Side-chain changes in a minibinder against a Bacillaceae GDSL-type esterase/lipase

The starting design is a 63-residue minibinder with two strands and two helices. Each strand pairs with the backbone of a target strand, and the first helix lies across a largely hydrophobic patch of the target, a GDSL-type esterase/lipase family protein from Bacillaceae.

Target: MKLEGRIVFIGDSITESGRWRDPEQIGYGYVRLIRDYLITAYPHRSFDVVNRGVSGNRIPDLLARWERDVIDLQPDIVSISIGINDVSHISHPLDENREDFFVPMSNESLTHKERKGVFLL

Starting binder: DDRLVVELEVVRDENGRKKVVVVVIARDEEQVEDLVELMILIIAYALGDISREELEEELRRRQ

This is the structural model for those sequences.
């Protein structure tokens, strides 16, 4: 298989990391490191790595552009990275009565969710 | 309080294709290497190189 899928990284300045100045629009942060890793670790596969970081964004900003910057790109993996000061609430997995934070891929299109976990690293 | 908070959800689209959603709370820019290592594990899981259980065990080990 020549193409393994699209990975979208959405977030704030840590994700954006100079992408506007980058001819490849990947930036000079962790997204580039992951892209370079994939090229090395999977030399016979092709991934479409997309940086959609915007400095200063918080959760409401991500939601406002979610259709354009995530849904329309039809990613196989979406990674959301935000700072603690940009998040008003994070659900804990051991509290089954709490709503988890989710930014939907496509609410009307999804018919099944698998169980998820939350980890502190 | 400098740990990453990581939330993982696997969903399926209307064609049954697996999609992975990862939510990461980065507390500062010094956690870039942790983000890279996390995404490497997530991608390995999405490709089928490791199981869901193996992914979860590795993430817990890093707590």
């Amino acid at each position: 298989m020549k193409l393994e899928g699209r990975i979208v990284f959405i977030g704030d300045s840590i994700t954006e990391s100079g992408r506007w100045r980058d001819p490849e629009q990947i930036g000079y942060g962790y997204v580039r490191l992951i892209r370079d890793y994939l090229i090395t670790a999977y030399p016979h596969r092709s991934f479409d790595v997309v940086n959609r970081g915007v400095s200063g964004n918080r959760i409401p900003d991500l939601l406002a552009r979610w259709e354009r910057d995530v849904i329309d790109l039809q990613p196989d993996i979406v990674s959301i990275s935000i700072g603690i000061n940009d998040v008003s609430h994070i659900s804990h997995p051991l509290d089954e009565n709490r709503e988890d934070f989710f930014v939907p891929m496509s609410n009307e299109s999804l018919t099944h969710k698998e169980r998820k976990g939350v980890f502190l690293l | 309080d400098d740990r990453l908070v990581v939330e993982l959800e696997v969903v399926r689209d209307e064609n049954g294709r697996k999609k992975v959603v990862v939510v990461v709370i980065a507390r500062d820019e010094e956690q870039v290497e942790d983000l890279v290592e996390l995404m490497i594990l997530i991608i390995a899981y999405a490709l089928g190189d490791i199981s869901r259980e193996e992914l979860e065990e590795e993430l817990r080990r890093r707590q």

All structures and binding outcomes here are computer predictions, with nothing measured at the bench. Each candidate is built on the best design so far, called the reference, and compared with it. Mutations are always in the binder, and target residues are marked as such.

The first candidate combines E9R, V32I, I43A and A46L. E9 forms a salt bridge with target K113, V32 meets target Y30, I43 lies against target I7 and L38, and A46 touches target I77. The modelled interface deteriorates sharply. The binder sits differently, with all three helix positions out of steady contact and R9 beside target R115. Charge repulsion and the loss of hydrophobic bulk at 43 are both plausible causes.

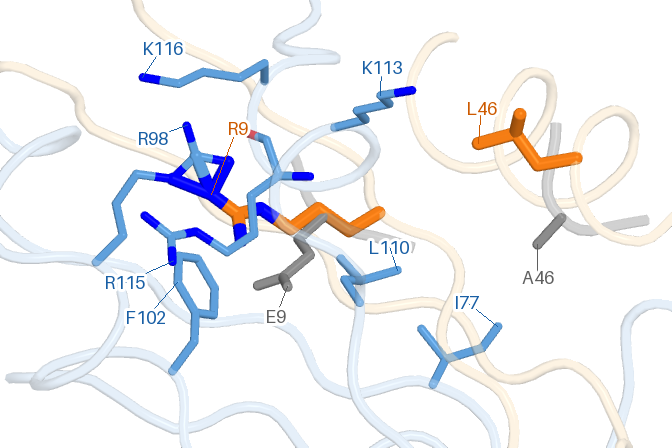
E9R and A46L near target I77, K113 and R115, with old side chains gray, new ones orange and target residues blue. Throughout, dashed lines are the polar contacts of just the one model drawn; the text goes by what most predictions agree on, which may be fewer bonds.

Next come E9F, V21A, V36I and L47I. Besides the E9 salt bridge, this affects V21 against target M105, V36 against target Y30, L33 and I34, and L47 against target E4, Y42 and F47. The candidate scores above the start and becomes the reference. F9 and A21 both meet target F102, I36 keeps the same partners, and I47 contacts target Y42, R45 and F47. A new hydrophobic cluster around F102 may be worth more than the salt bridge, though no mutation can be credited alone.

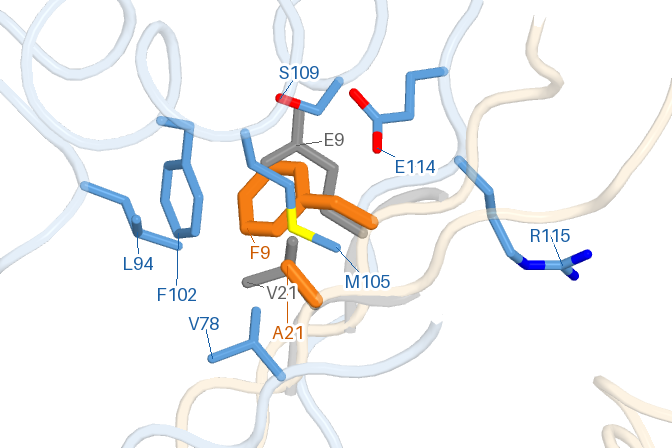
E9F and V21A with target F102, M105 and R115.

F9A and A21G then trim both of those contacts with target F102. The result falls far below the reference. In a different pose, A9 has no stable partner and G21 hydrogen-bonds to the backbone of target I82. Losing the cluster, or the flexibility glycine brings to a strand, could explain it.

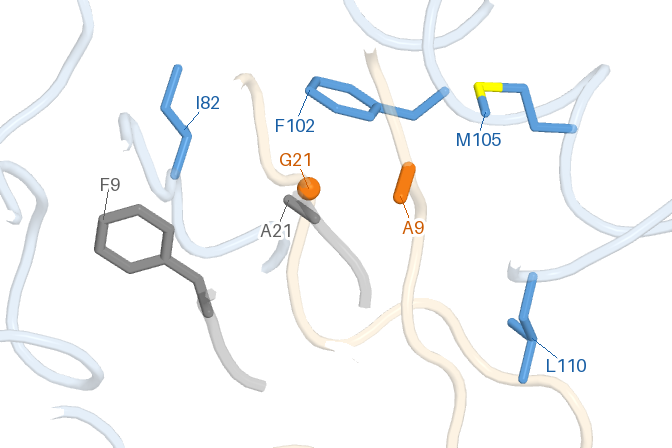
A21G and F9A with target I82 and F102, the old binder overlaid on the new pose.

In V10K, V11N, V22L and D28Y, the first two valines only graze target E114, V22 pairs with the backbone of target V78 and I80, and D28 has no steady partner. The modelled interface gets much worse. L22 keeps its pairing and Y28 brushes target I14 and I84, but the binder shifts and its first strand loses bonds to target F119 and L121. Replacing three valines, which favor strands, may weaken the sheet.

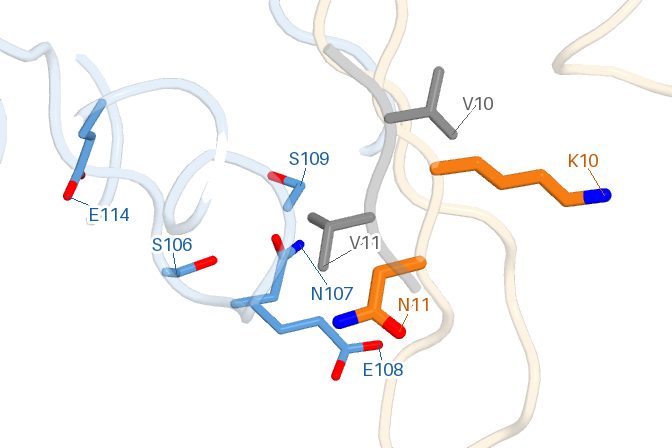
V11N and V10K near target E108, S109 and E114.

V20I and A26I enlarge two second-strand residues. V20 pairs with target D76 and V78 and touches target I77, while A26 makes a backbone bond to target I82. The modelled interface improves, and this is the new reference. I20 keeps the same contacts, while I26 adds a side-chain contact with target I14 and a backbone bond to target I84. The longer pairing is a likely reason, though the two mutations are not separated.

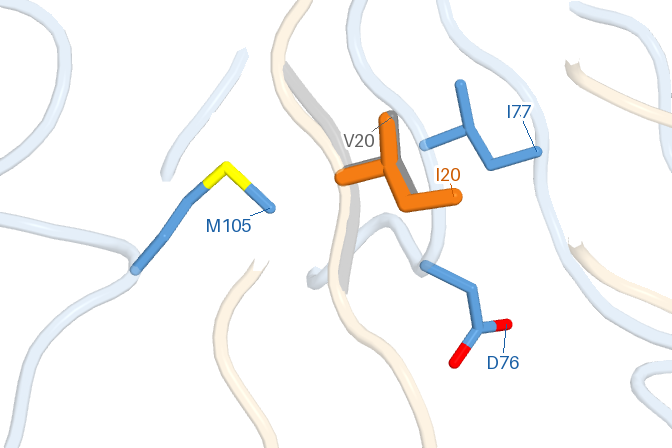
V20I with target D76, I77 and M105.

With V24P and D49E, the residues replaced hold backbone bonds to target I80 and I82 and a hydrogen bond to target Y42, respectively. This pair scores far below the reference. E49 gains a salt bridge with target R45, but P24 loses contact and the pose shifts. Proline has no amide hydrogen to donate, so it probably interrupts the pairing.

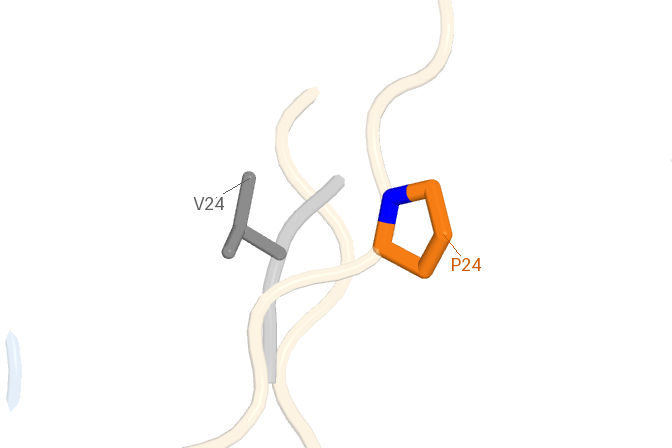
V24P, with the old binder overlaid on the new pose and no target residue close enough to draw.

Another candidate carries L4M, V10R, V22F and Q63I. L4 pairs with target L121, V10 with target E114, and V22 with target V78 and I80, while Q63 skims the target's C-terminus. The modelled interface deteriorates badly. F22 keeps its bonds and spreads over target I77 to S79, but M4 leaves L121, R10 moves to target E108 and I63 is free. The first strand appears to have slipped.

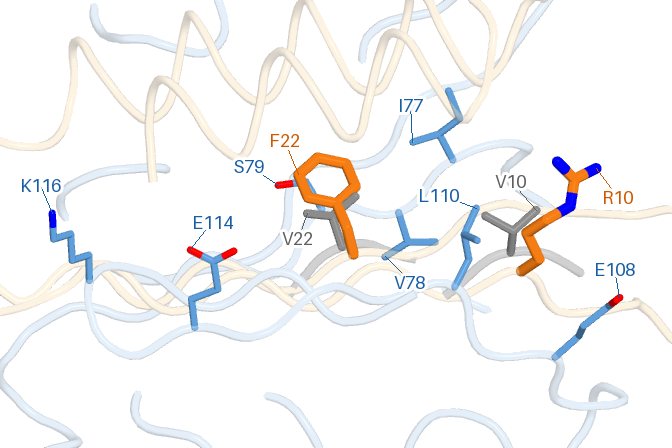
V22F and V10R with target I77, V78, S79, E108 and E114.

V5P and V24P put a proline in each strand, where V5 rests against target P93 and L120 and V24 pairs with target I80 and I82. The candidate lands below the reference. The pose shifts, P5 loses its contacts, P24 only brushes the target, and neighboring L4 no longer bonds to target L121. Both prolines probably disturb the strand geometry.

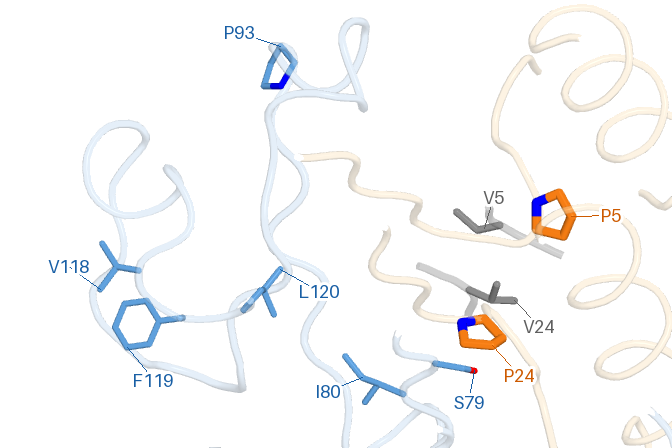
V24P and V5P with target S79, I80, P93 and L120.

R3M, I20L, L35K and I47M are tried together. R3 lies along target L120 and L121, I20 against target I77, L35 against target Y30, and I47 among target L3, Y42, R45 and F47. The predicted interface is far poorer. L20 and M47 keep most contacts and K35 hydrogen-bonds to target S79 and S81, but M3 detaches as the binder shifts and the first strand loses bonds. Lysine's charge may be costly in this hydrophobic area.

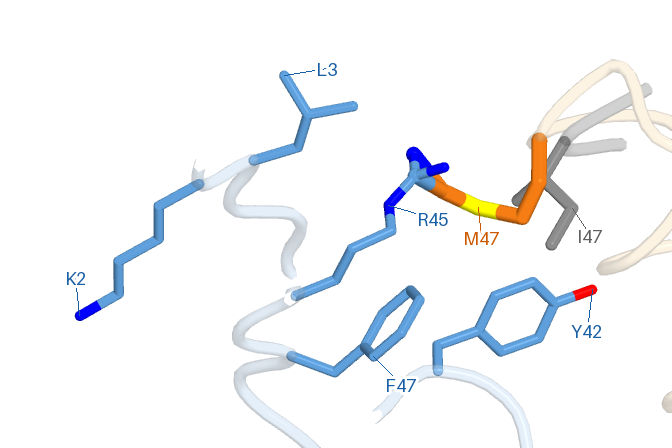
I47M with target L3, Y42, R45 and F47.

V24P is now paired with L35H, changing the backbone partner of target I80 and I82 and a contact with target Y30. It scores far below the reference. The prediction settles on no reliable pose, so new contacts cannot be read. All three candidates with P24 fare worse, which points to the proline, although it is never tested alone.

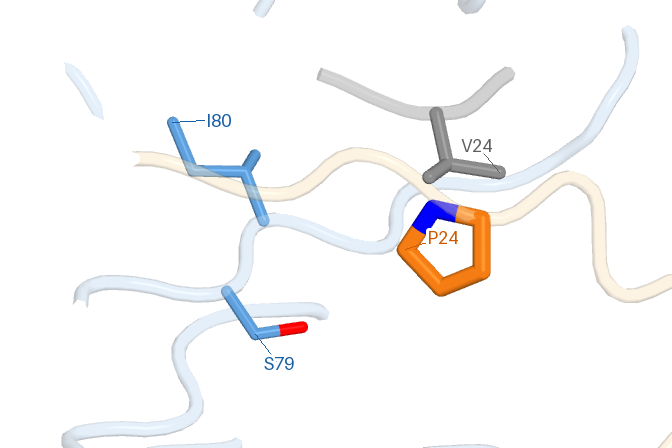
V24P with target S79 and I80.

For R12L, D13T, I25H and A44E, the existing contacts are backbone bonds from R12 to target T111 and H112, I25 against target I84 and P93, and only glancing ones from D13 and A44. The modelled interface is essentially unchanged, and the reference stays. L12 keeps a bond to T111, T13 hydrogen-bonds to target E108 and E44 to target Y37, while H25 loses the isoleucine's packing. Gains and losses may cancel.

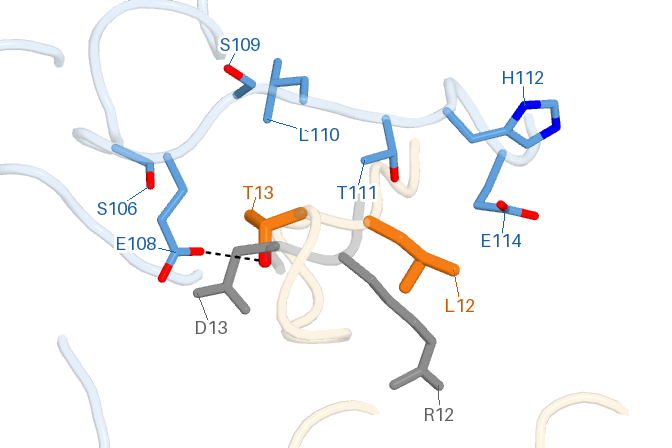
R12L and D13T with target E108, T111 and H112.

V22M and I40M replace the backbone partner of target V78 and I80 and a residue touching target Y37. The modelled interface deteriorates. Yet both keep their contacts, M22 adding target S79 and M40 adding target L38, so the contacts don't explain the result.

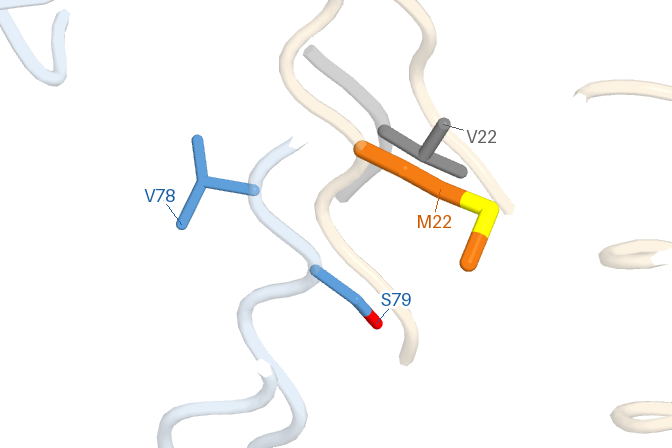
V22M with target V78 and S79.

The next set is F9N, I26D, V32I and L35Q. F9 sits against target F102 and R115, I26 engages target I14, I82 and I84, and V32 and L35 meet target Y30. This one ends up far below the reference. In a shifted pose I32 holds on to Y30, but N9 loses F102, D26 keeps only its bond to I82, and Q35 has no steady partner. Polar side chains probably suit these hydrophobic sites poorly.

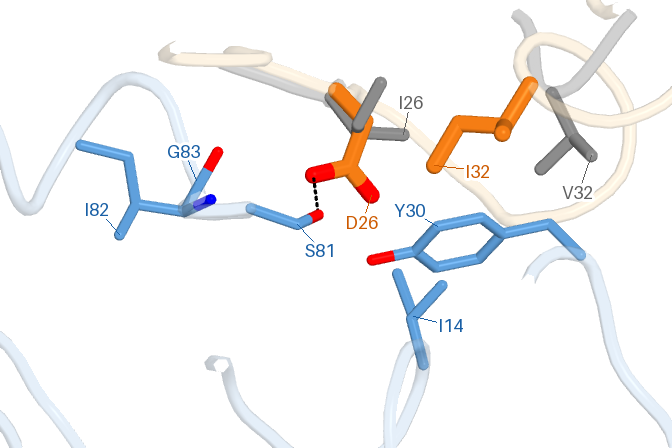
I26D and V32I with target I14, Y30 and I82.

R3F, L4W, I47Y and E56W introduce aromatic rings. R3 and L4 hold the target's C-terminus, I47 nestles among target L3, Y42, R45 and F47, and E56 grazes target K116. The candidate scores below the reference. The pose shifts, F3 and W4 detach, Y47 retains only R45, and W56 reaches target L121. The rings may be too bulky for the original arrangement.

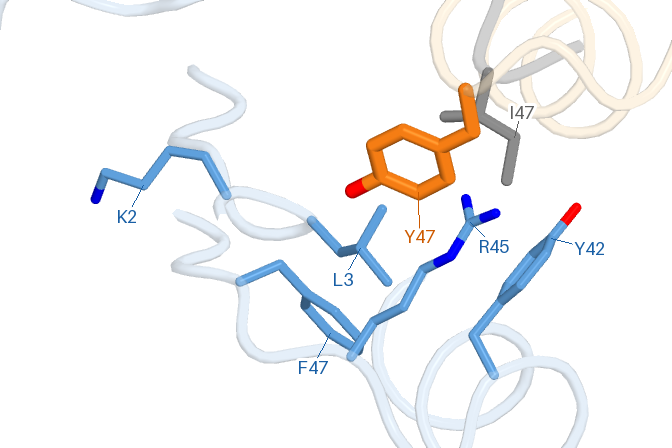
I47Y with target L3, Y42, R45 and F47.

L8E, F9Y, I26Y and I40W alter the backbone partner of target K116 and G117, along with the residues touching target F102, I14 and Y37, respectively. Here the modelled interface deteriorates. All four keep those partners, with Y26 adding a hydrogen bond to target D12 and W40 reaching target L33 and I34. However, V32 and L35 leave target Y30 and K19 loses its salt bridge with target D76. The larger rings may push the helix away.

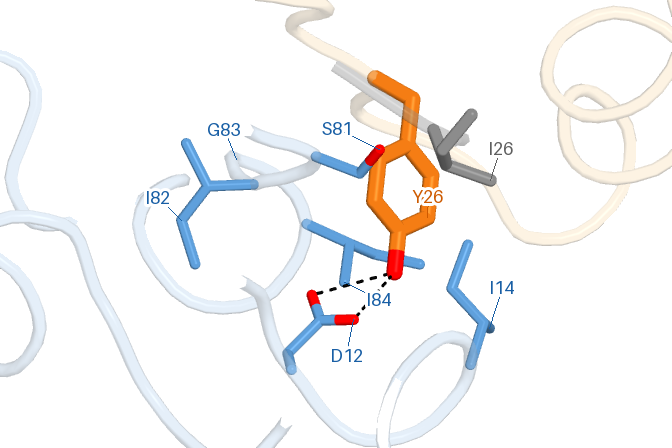
I26Y with target D12, I14, I82 and I84.

In the second helix, L59V and R62S change a contact with target F119 and a faint one with target L120 and L121. The candidate scores level with the reference, which is kept. V59 meets L121 instead and S62 has no steady partner, suggesting these positions contribute little.

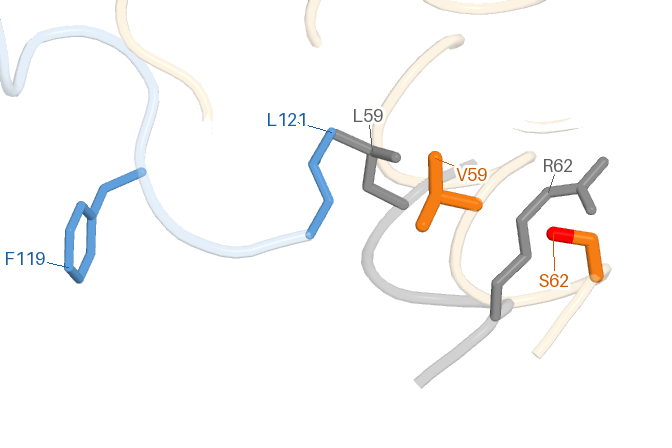
L59V and R62S with target F119 and L121.

D13R and V32F replace a residue that skims target S109 to T111 and one that meets target Y30. The modelled interface suffers a large decline. R13 finds no partner, and F32 touches target I14 as well as Y30, but the binder shifts and R3 and L4 lose bonds or contacts at the target's C-terminus. The larger ring may act as a wedge.

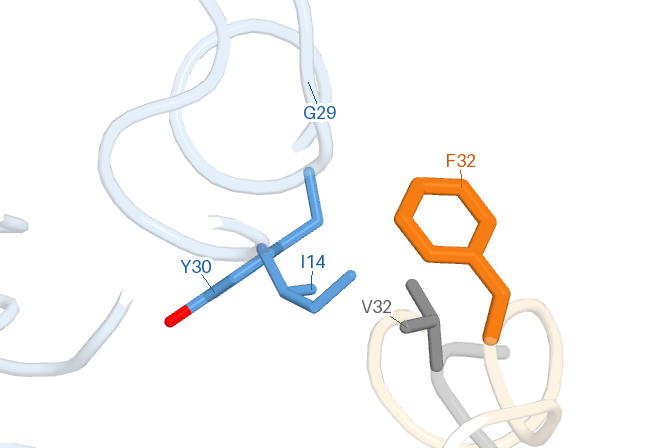
V32F with target I14, G29 and Y30.

E7M and M39R remove a charge in one place and add one in another. E7 forms salt bridges with target R98 and R115, and M39 lies against target F9, I34 and S79. The result is far below the reference. In a shifted pose, M7 touches only target V118, while R39 hydrogen-bonds to target S79 and S81 amid hydrophobic residues. Either the lost salt bridges or the poorly accommodated charge could be responsible.

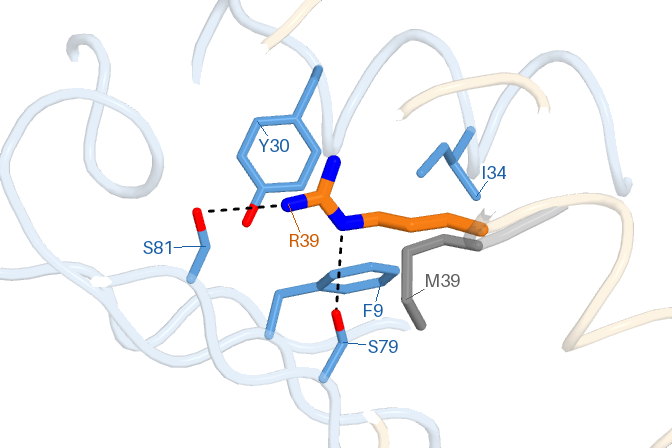
M39R with target F9, Y30, I34, S79 and S81, the old binder overlaid on the new pose.

R52P and Q63R affect a residue that bridges to target E114 beside the like-charged target K116, and one that brushes the target's C-terminus. The modelled interface holds steady, so the reference remains. P52 loses contact and R63 stays marginal. Giving up an attraction and a repulsion together may roughly balance.

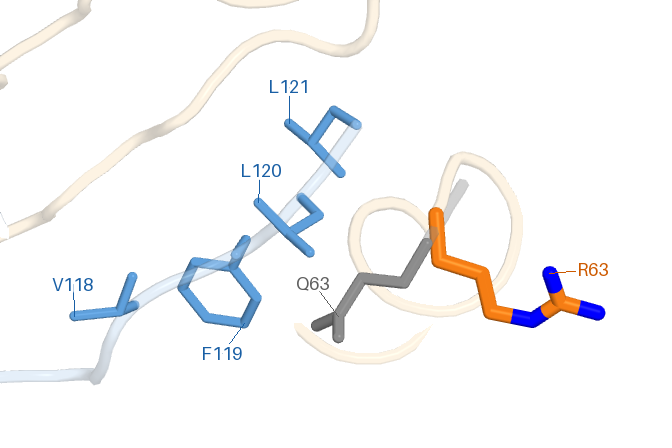
Q63R with target F119, L120 and L121.

The best design overall carries E9F, V20I, V21A, A26I, V36I and L47I. It scores far above the start, and its interface is predicted with confidence.

Final binder: DDRLVVELFVVRDENGRKKIAVVVIIRDEEQVEDLIELMILIIAYAIGDISREELEEELRRRQ

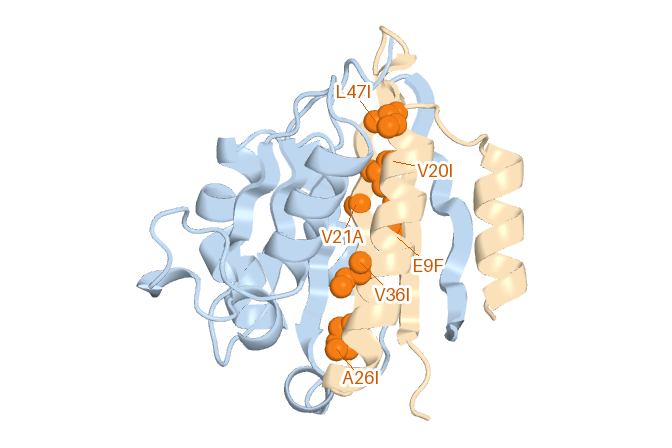
The final complex, with the target pale blue, the binder pale orange and side chains that differ from the start as orange spheres.

For this target, the predictions favor a binder that keeps two runs of backbone pairing intact: binder residues 4 to 12 along target T111 to L121, and 20 to 26 along target D76 to I84. The preferred side chains there are mostly hydrophobic, with phenylalanine at 9 and alanine at 21 against target F102, isoleucine at 20 and 26, and valine at 22 and 24. Glutamate at 7 complements target R98 and R115. On the first helix, they favor medium-sized nonpolar residues at 32, 35, 36, 39, 40, 43 and 47, covering target Y30, I34, Y37 and F47. The second helix appears more tolerant.

The predictions disfavor proline in the paired strands, polar or charged residues at 35 and 39, and added bulk that displaces the binder, although these changes were all tried in combinations. Extra local contacts do not make up for losing the strand pairing in these models.